Designing a nanobody against a T5 Orf172 domain protein

Target sequence: MTMNKLDENLLETMRIPQSLLYNGYGLNTVQCRKAMKEGGFKYSYGVSQCIQCGHTIRTISWNCIHCSPSSIKYESRYREGGYVYIGSSEFLGLIKIGSCKNIKNRINSLRDQKYAGADDWKIIKSMHFTKNSGEIENKILQSLKEYSIEISYKKDGRLQRARELLNCPPAHAFDELNKHILATKRRSL

Starting nanobody sequence: QVQLQESGGGLVQAGGSLRLSCAASGRTSYIYDMGWFRQAPGKEREFVAAITWINGRTYDADSVKGRFAISRDNAKNTVYLQMNSLKPEDTAVYYCAAQTVVSRSFGEGDFDYWGQGTQVTVSS

Predicted starting complex, target first:
């Protein structure tokens, strides 16, 4: 089945790569999400229409990308350049892996928003990559997933969960980041 | 949901020692802090000690600092309160409490799960 015109225009506007799309035509939500996870797809198309806008494009979490565009911000950075960073909070005794375009803005945001309930975040290591900063962040988190920790905290009276935290010595994260620095130098040569 | 069960209370002579235990069950992966409060007859429930589950950092009320020590066994989902140099004013019902949402304070309202309490009586 071909993609409708509304969905085609939205994908072009949001610059969603075809390699991340899964054709969900004829599948229910459970079937489609399972297939997306197994195949490494981030978005589906050709599923039930969004009642707000009529688009048929969903994330794995079943959010309409038109009505919830913030759900795709991390995917747009997956292939783009940017910083991969390691943050630390003495209050929590934990570190955070992340990616961003601007280090100063990111650290100010972590502190001001009290991410994970902490206001003492500092960047202890970062590196700029000309591409794939989000992919590198994800690979580091996957390599260190045995140290992953989730905590609940309140932001503006609402319960939130912080999921990008690691309970390990910073050196473990430094080593993983260094592997990607070295791999980038080899490819450029 | 988290369930908490205290044990180890009892009668002890002034200057003696006692160790309280609190076992957690249920959704224990959600626990951020565990701690102890106490309530003497006619008084408000007061903070005694807490330990952060993930990093083992401890916090003590000034009234027990140097005399009580909180510790944990994450494998058993259990915290302990070692109470030394006990005084008659330590006499109270001791309650185990769990905090599942990060807070920078240890008020009664910052803990969302509570045990039944165990009586500690210190005779002169």
């Amino acid at each position: 089945m071909t993609m409708n015109k509304l969905d085609e225009n939205l994908l072009e506007t949001m610059r969603i790569p075809q390699s991340l799309l899964y054709n969900g035509y004829g599948l229910n939500t459970v079937q489609c999400r399972k297939a997306m996870k197994e195949g490494g797809f981030k978005y589906s198309y050709g599923v039930s229409q969004c009642i707000q806008c009529g688009h048929t494009i969903r994330t794995i979490s079943w959010n309409c990308i038109h009505c919830s565009p913030s759900s795709i911000k991390y995917e747009s950075r997956y292939r783009e350049g940017g910083y991969v960073y390691i943050g630390s909070s003495e209050f929590l005794g934990l570190i955070k892996i992340g990616s961003c375009k601007n280090i100063k803005n990111r650290i100010n945001s972590l502190r001001d928003q009290k991410y994970a309930g902490a206001d003492d975040w500092k960047i202890i290591k970062s590196m700029h990559f000309t591409k794939n900063s989000g992919e590198i962040e994800n690979k580091i988190l996957q390599s260190l997933k045995e140290y992953s920790i989730e905590i609940s905290y309140k932001k503006d009276g609402r319960l939130q969960r912080a999921r990008e935290l690691l309970n390990c010595p910073p050196a473990h994260a430094f080593d993983e980041l260094n592997k990607h620095i070295l791999a980038t130098k080899r490819r450029s040569l | 949901q988290v369930q908490l069960q205290e044990s180890g209370g009892g009668l002890v002579q002034a200057g003696g020692s006692l160790r309280l235990s609190c076992a957690a069950s249920g959704r224990t992966s959600y626990i951020y802090d565990m701690g102890w409060f106490r309530q003497a007859p006619g008084k408000e429930r007061e903070f005694v000690a807490a330990i952060t589950w993930i990093n083992g950092r401890t916090y003590d009320a000034d009234s027990v600092k140097g005399r009580f020590a909180i510790s944990r066994d994450n494998a058993k989902n259990t915290v302990y309160l070692q109470m030394n140099s006990l005084k008659p004013e330590d006499t109270a019902v001791y309650y185990c409490a769990a905090q599942t949402v990060v807070s920078r304070s240890f008020g009664e309202g910052d803990f969302d799960y509570w045990g039944q309490g165990t009586q500690v009586t210190v005779s002169s």

The target is a bacteriophage T5 Orf172 DNA-binding domain-containing protein from Limnohabitans sp. Jir72. All structures and binding outcomes here are computed, not measured. Residues are numbered sequentially along each chain, without an antibody numbering scheme.

The site spans strands and loops, including target Glu90 to Leu94, Ile149 to Lys154, and Asp119. In the starting model, the binder's CDR1 rests on target Leu92 and Ile151, while its CDR2 hydrogen-bonds to the target backbone at Glu90, Phe91, Leu92 and Asn167. Its CDR3 runs along the target strand containing Ser152 and reaches target Phe91 and Asp119.

Every mutation is in the binder. Each mutant is built on the running best, initially the starting nanobody, and compared with it. Mutations carry forward only when the prediction improves.

Problem. Binder Arg57 hydrogen-bonds to the backbone of target Glu90 and Phe91, and binder Thr100 grazes target Ser152. What does R57N/T100V do?

Solution. The modelled interface deteriorates. The mutant cannot be placed reliably on the target, so there are no new contacts to show which mutation is responsible.

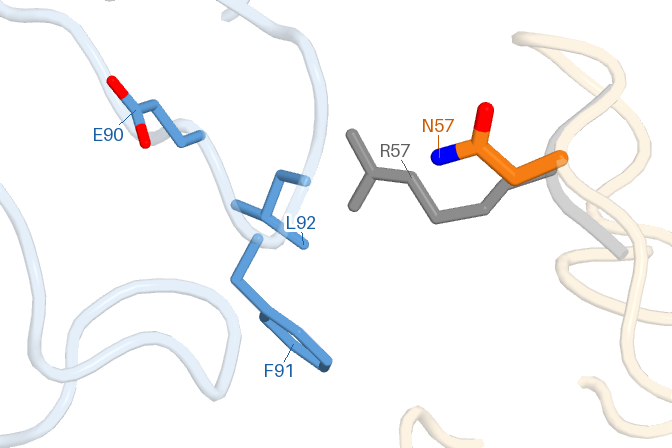
R57N beside target Glu90, Phe91 and Leu92, with the old side chain gray, the new one orange and target residues blue. The close-ups each come from a single predicted structure, whose polar contacts are dashed; the text goes by what most predictions agree on, which may be fewer bonds.

Problem. S103W/R104F puts two aromatic rings into CDR3. Binder Ser103 brushes target Phe91, while binder Arg104 lies against that ring and forms a salt bridge with target Asp119. How does the mutant fare?

Solution. The predicted effect is strongly negative, and no dependable binding geometry emerges. Phenylalanine cannot form the salt bridge, a plausible cost, although the bulky tryptophan may contribute.

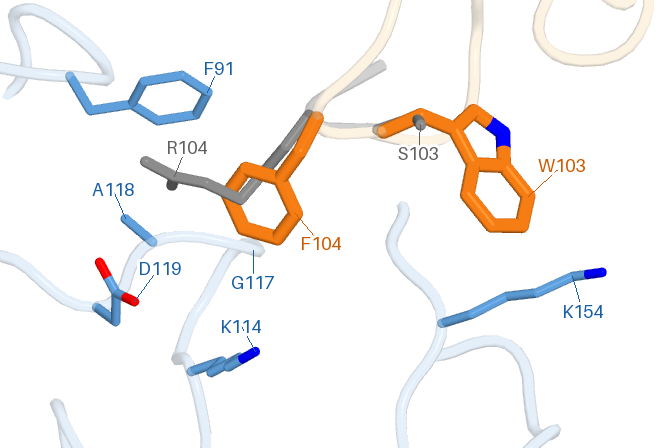
S103W/R104F with target residues including Phe91, Asp119 and Lys154.

Problem. S103T/R104L places threonine and leucine at those same positions, beside target Phe91 and Asp119. What follows?

Solution. The modelled interface deteriorates sharply, leaving the binder's position uncertain. Leucine is also uncharged, which suggests that hydrophobic bulk alone cannot replace arginine here.

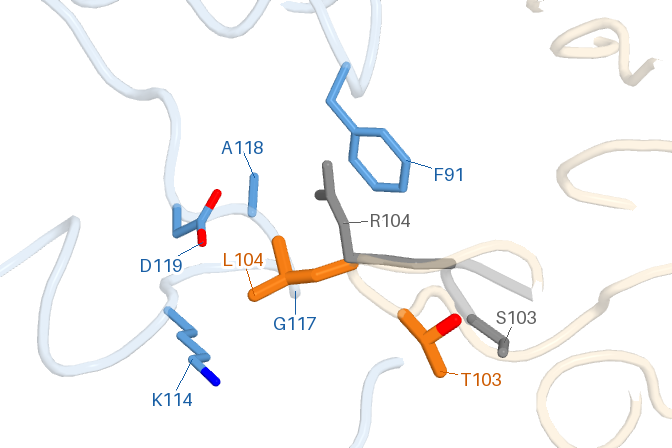
S103T/R104L near target Phe91, Lys114 and Asp119.

Problem. Binder Tyr30 and Thr100 make only glancing contact with target Arg161 and Ser152, respectively. What is the effect of Y30F/T100N?

Solution. It is predicted to be strongly negative, with no trustworthy model of the complex. The faint original contacts do not explain so large a change.

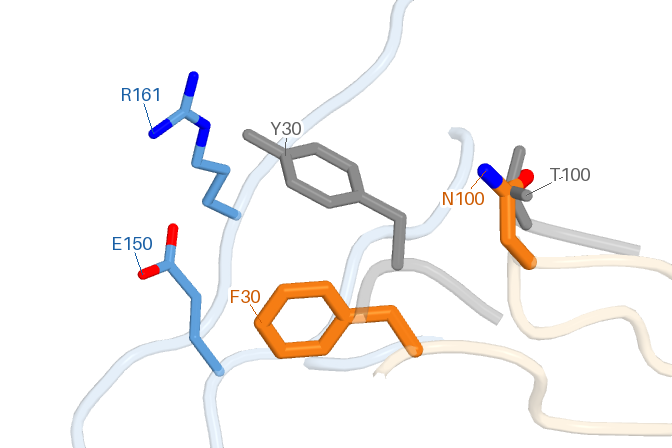
Y30F/T100N with target Glu150 and Arg161.

Problem. Binder Tyr32 sits against target Leu92 and Ile151, and its neighbour Asp33 has no consistent target contact. How does Y32F/D33A compare?

Solution. The modelled interface improves, and this mutant becomes the running best. Phe32 now rests on target Phe91 and Leu92. Binder Asn55 moves its hydrogen bonding from the backbone of target Leu92 to that of Glu90 and Phe91, and meets target Gly93. Binder Ile54 and Arg57 lose their hydrogen bonds to target Asn167 and Glu90, respectively. Shedding a hydroxyl and a charge may suit this hydrophobic patch, but neither mutation can be credited alone.

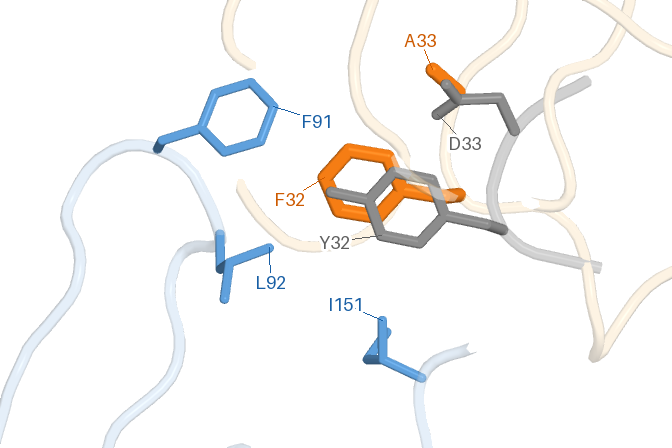
Y32F/D33A beside target Phe91, Leu92 and Ile151.

Problem. Binder Phe32 contacts target Phe91 and Leu92. In the running best, binder Arg104 touches target Phe91, Gly117, Ala118 and the like-charged Lys114, and pairs with target Asp119. What happens with F32L/R104Y?

Solution. A large deterioration of the modelled interface follows, and the binder finds no reliable placement. Losing the ring at 32, the salt bridge at 104, or both could account for it.

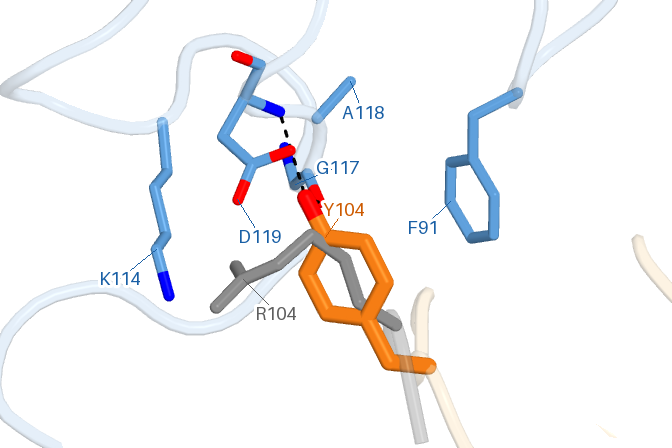
R104Y among target Phe91, Lys114, Gly117, Ala118 and Asp119.

Problem. F32S/R104K puts serine in place of the ring beside target Phe91 and Leu92, and lysine opposite target Asp119. What is predicted?

Solution. The predicted effect is strongly negative. Lys104 keeps the salt bridge and the contact with target Phe91, but Ser32 has no lasting partner, and binder Val102 loses target Gly117. A positive charge at 104 is apparently insufficient when the ring at 32 and arginine's broader contacts are gone.

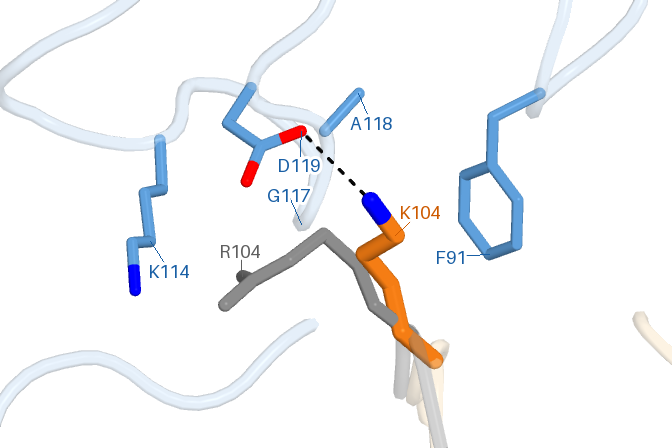
R104K with target Phe91, Gly117 and Asp119.

Problem. Binder Phe32 lies on target Phe91 and Leu92, whereas binder Tyr59 only skims target Phe91. Where does F32I/Y59W lead?

Solution. The modelled interface deteriorates greatly. Ile32 merely grazes target Ile151 and Ser152, and Trp59 makes no steady contact. Binder Asn55 also loses its hydrogen bonds to target Glu90 and Phe91. A branched side chain may be a poor substitute for a flat ring at 32, even though both are hydrophobic.

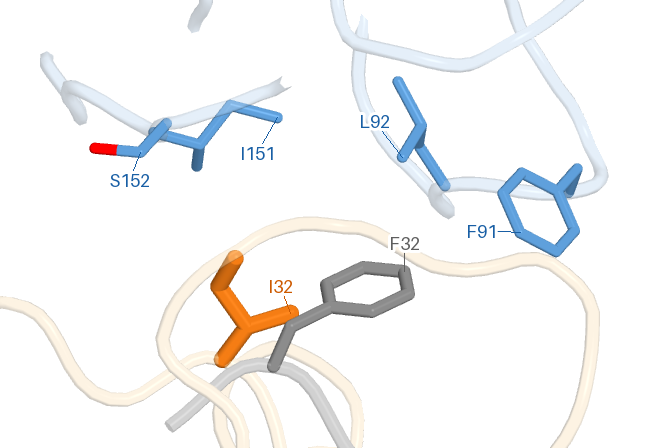
F32I near target Phe91, Leu92, Ile151 and Ser152.

Problem. Binder Thr100 brushes target Ser152, and binder Val101 nestles against target Ser152, Tyr153 and Leu159. What comes of T100I/V101L?

Solution. This mutant has a large negative predicted effect. Ile100 remains marginal, while Leu101 contacts target Ser152 and Lys154 but gives up Tyr153 and Leu159. Leucine branches farther from the backbone than valine and may fit those hydrophobic partners less well.

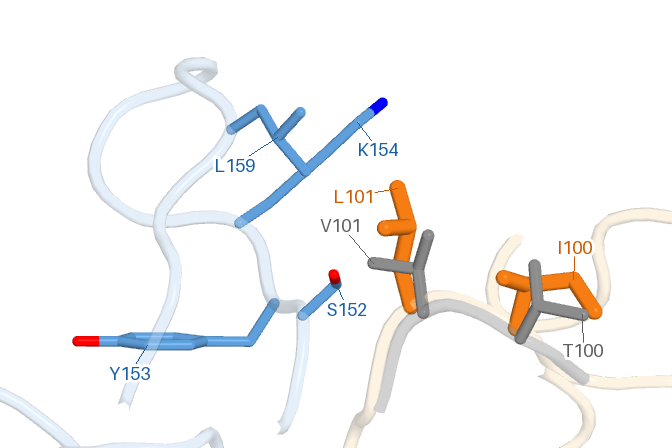
T100I/V101L along target Ser152, Tyr153, Lys154 and Leu159.

Problem. F32Q/Y59H replaces the binder ring resting on target Phe91 and Leu92, along with the tyrosine skimming target Phe91. How does the interface respond?

Solution. In the model it deteriorates severely. Gln32 touches target Ile151 instead, and His59 has no consistent partner. A polar amide probably covers the hydrophobic patch less effectively than phenylalanine.

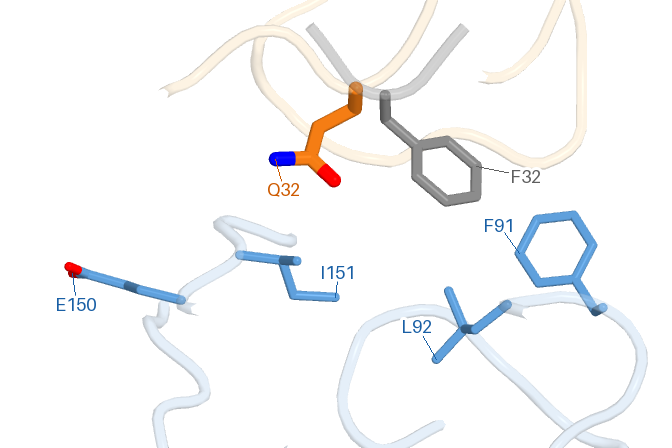
F32Q with target Phe91, Leu92, Glu150 and Ile151.

Problem. Binder Tyr59 and Ser103 each touch target Phe91 lightly. What if Y59F/S103A removes both hydroxyls?

Solution. The predicted effect is negative. Phe59 lacks a steady contact, Ala103 still brushes target Phe91, and binder Val101 gains target Lys154. These small shifts offer no clear explanation.

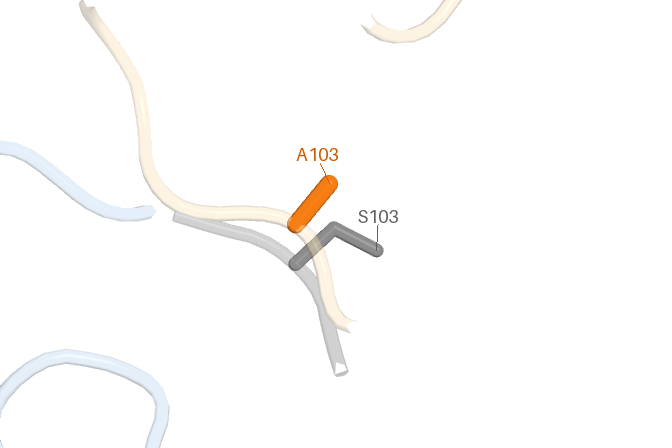
S103A, with no target residue close enough to be drawn.

Problem. Y59F/R104Y alters the binder tyrosine at the edge of target Phe91 and the arginine paired with target Asp119. What is the result?

Solution. The modelled interface deteriorates steeply, and the geometry of the complex is unresolved. The previous mutant also carries Y59F and suffers less, pointing to the loss of Arg104 as the likely extra cost.

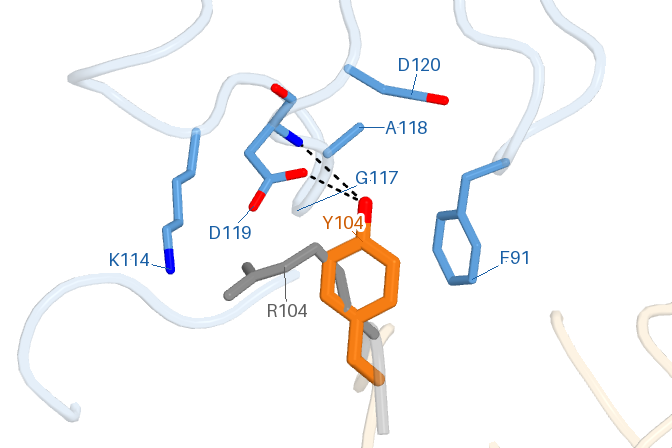
R104Y near target Phe91, Lys114, Asp119 and Asp120.

Problem. Binder Val102 fits against target Phe91, Gly117 and Ile151, and its backbone hydrogen-bonds to that of target Ser152, which binder Thr100 grazes. How does T100L/V102W perform?

Solution. Its predicted effect is strongly negative, with no credible placement of the binder. Tryptophan may be too large for valine's space and could disrupt the backbone pairing.

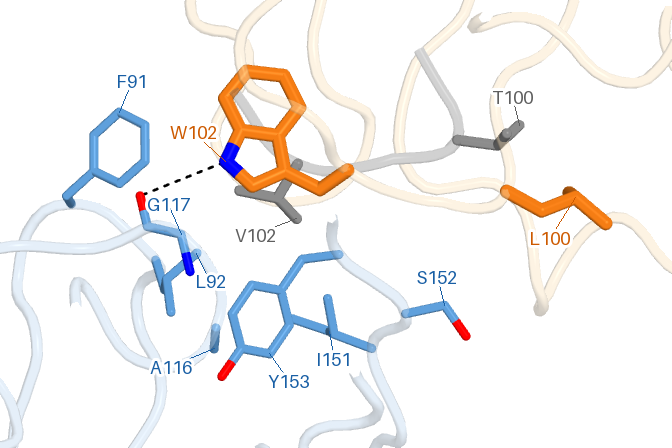
T100L/V102W among target Phe91, Gly117, Ile151 and Ser152.

Problem. Binder Tyr59 skims target Phe91, and binder Val101 meets target Ser152, Tyr153 and Leu159. What does Y59N/V101T change?

Solution. The modelled interface deteriorates. Asn59 has no stable contact, and Thr101 touches target Tyr153 and Lys154 but no longer Ser152 or Leu159. Threonine resembles valine in shape, so its polarity may be the drawback.

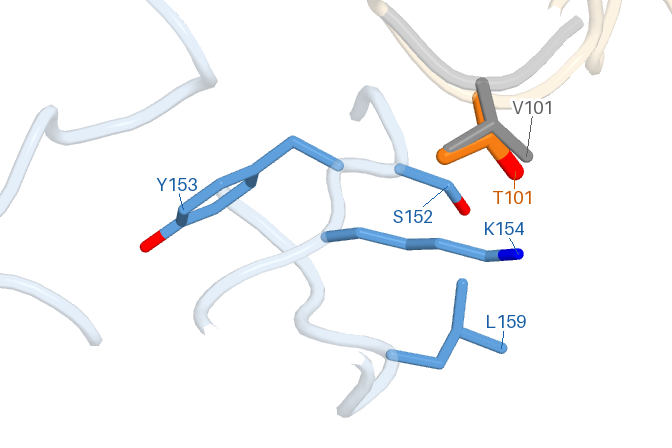
V101T beside target Ser152, Tyr153, Lys154 and Leu159.

Problem. In the running best, binder Arg57 only brushes target Glu90 and Phe91, while binder Val102 contacts target Phe91, Gly117 and Ile151. What do you expect from R57K/V102I?

Solution. The predicted effect is negative and large. Lys57 makes no lasting contact. Ile102 keeps target Phe91, Ile151 and the backbone bond to Ser152, but exchanges target Gly117 for Leu92. The space may be closely matched to valine, though the contacts hardly explain the size of the drop.

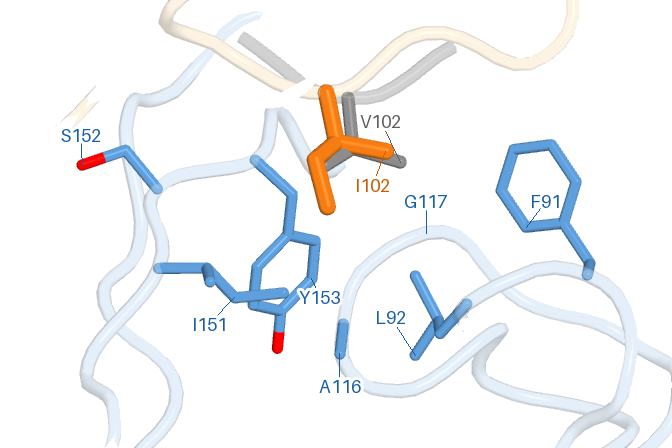
V102I with target Phe91, Leu92, Gly117, Ile151 and Ser152.

Problem. R57L/V101I replaces the binder arginine brushing target Glu90 and Phe91, and the valine against target Ser152, Tyr153 and Leu159. How does this pair fare?

Solution. The predicted effect is positive, making this mutant the running best. Leu57 settles against target Phe91, while Ile101 holds target Tyr153 and Leu159 and trades Ser152 for Lys154. Leucine plausibly suits the aromatic surface, and isoleucine adds reach while retaining valine's branching. Their separate contributions are unknown.

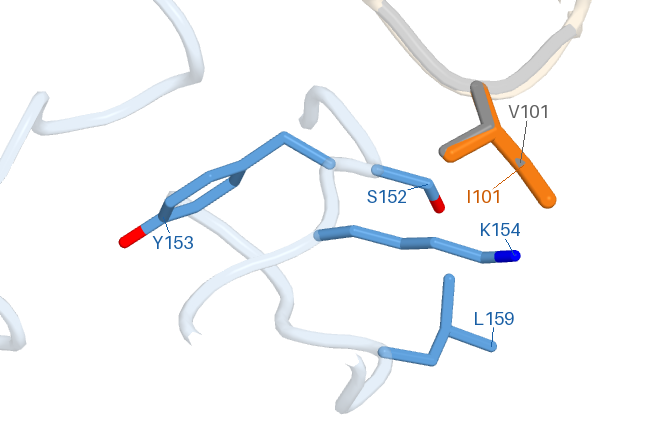
V101I along target Ser152, Tyr153, Lys154 and Leu159.

Problem. Neither Met34 nor Gly107 of the binder consistently touches the target. What happens with M34V/G107A?

Solution. The modelled interface deteriorates sharply. Neither new residue engages the target. Binder Ile101 gains target Ser152, but binder Ile54 and Leu57 lose target Gly93 and Phe91, respectively. Altered internal packing or loop flexibility may be shifting the contact residues.

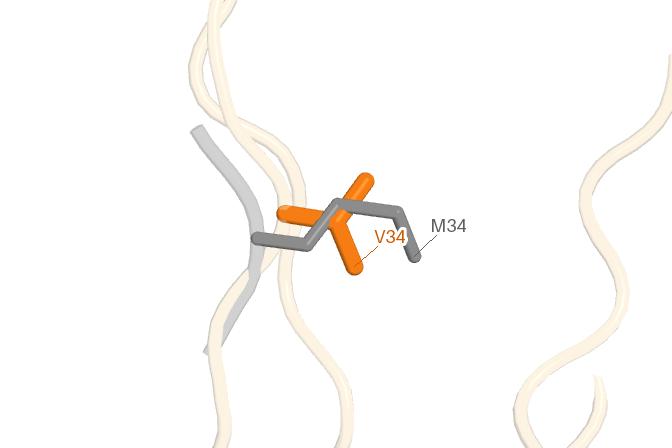
M34V, with no target residue near enough to appear.

Problem. Binder Ile101 lies against target Tyr153, Lys154 and Leu159, and binder Phe106 grazes target Phe91. What does I101P/F106N do?

Solution. A strongly negative effect is predicted, and the binding arrangement is uncertain. Proline may distort the backbone next to the hydrogen bond with target Ser152, and removing Phe106 may unsettle CDR3.

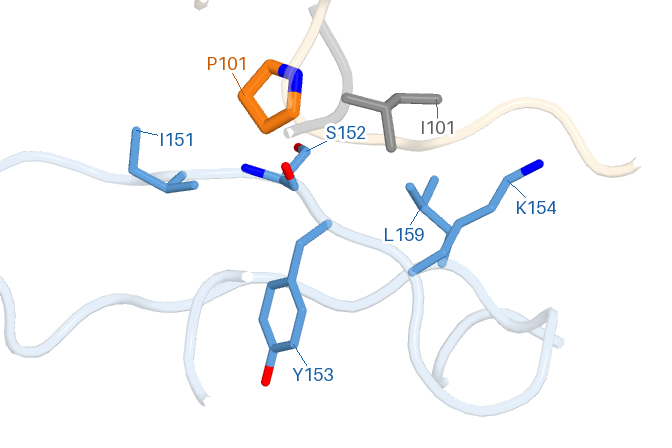
I101P laid onto the running best's pose, beside target Ile151, Ser152, Tyr153, Lys154 and Leu159.

The best design overall carries Y32F/D33A/R57L/V101I. Its modelled interface improves greatly on the starting one and is predicted with moderate confidence.

Final sequence: QVQLQESGGGLVQAGGSLRLSCAASGRTSYIFAMGWFRQAPGKEREFVAAITWINGLTYDADSVKGRFAISRDNAKNTVYLQMNSLKPEDTAVYYCAAQTIVSRSFGEGDFDYWGQGTQVTVSS

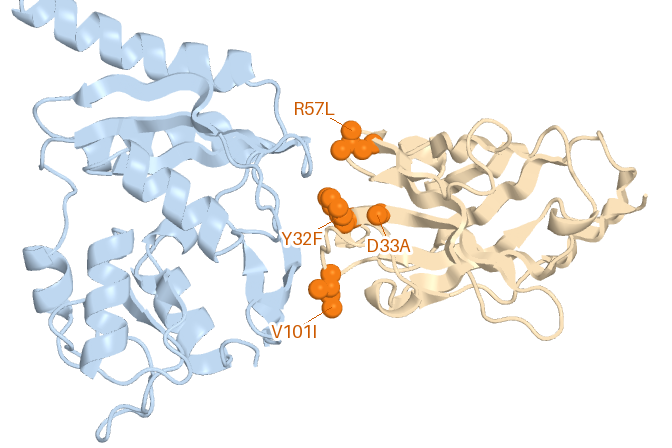
The whole final complex, with the target pale blue, the binder pale orange and side chains that differ from the start as orange spheres.

The predictions favor a binder that surrounds target Phe91 with well-fitted hydrophobic groups: phenylalanine at 32, leucine at 57 and a compact valine at 102, whose backbone also pairs with target Ser152. At binder position 101 they favor a nonpolar side chain branched near the backbone, isoleucine or valine, against target Tyr153 and Leu159. Binder Ile54 covers target Gly93 and Leu94, binder Asn55 hydrogen-bonds to the backbone of target Glu90 and Phe91, and binder Arg104 combines contact with target Phe91 and a salt bridge to target Asp119.

Because the mutations come in pairs, advice on any single position is an inference. With that limit, the predictions favor keeping binder Phe32 and Arg104, avoiding larger residues at 102, and avoiding leucine, threonine or proline at 101. Sparse contact does not make a position safe to change: every mutant that alters binder Tyr59, Thr100 or Ser103 fares worse in the models, as does M34V/G107A.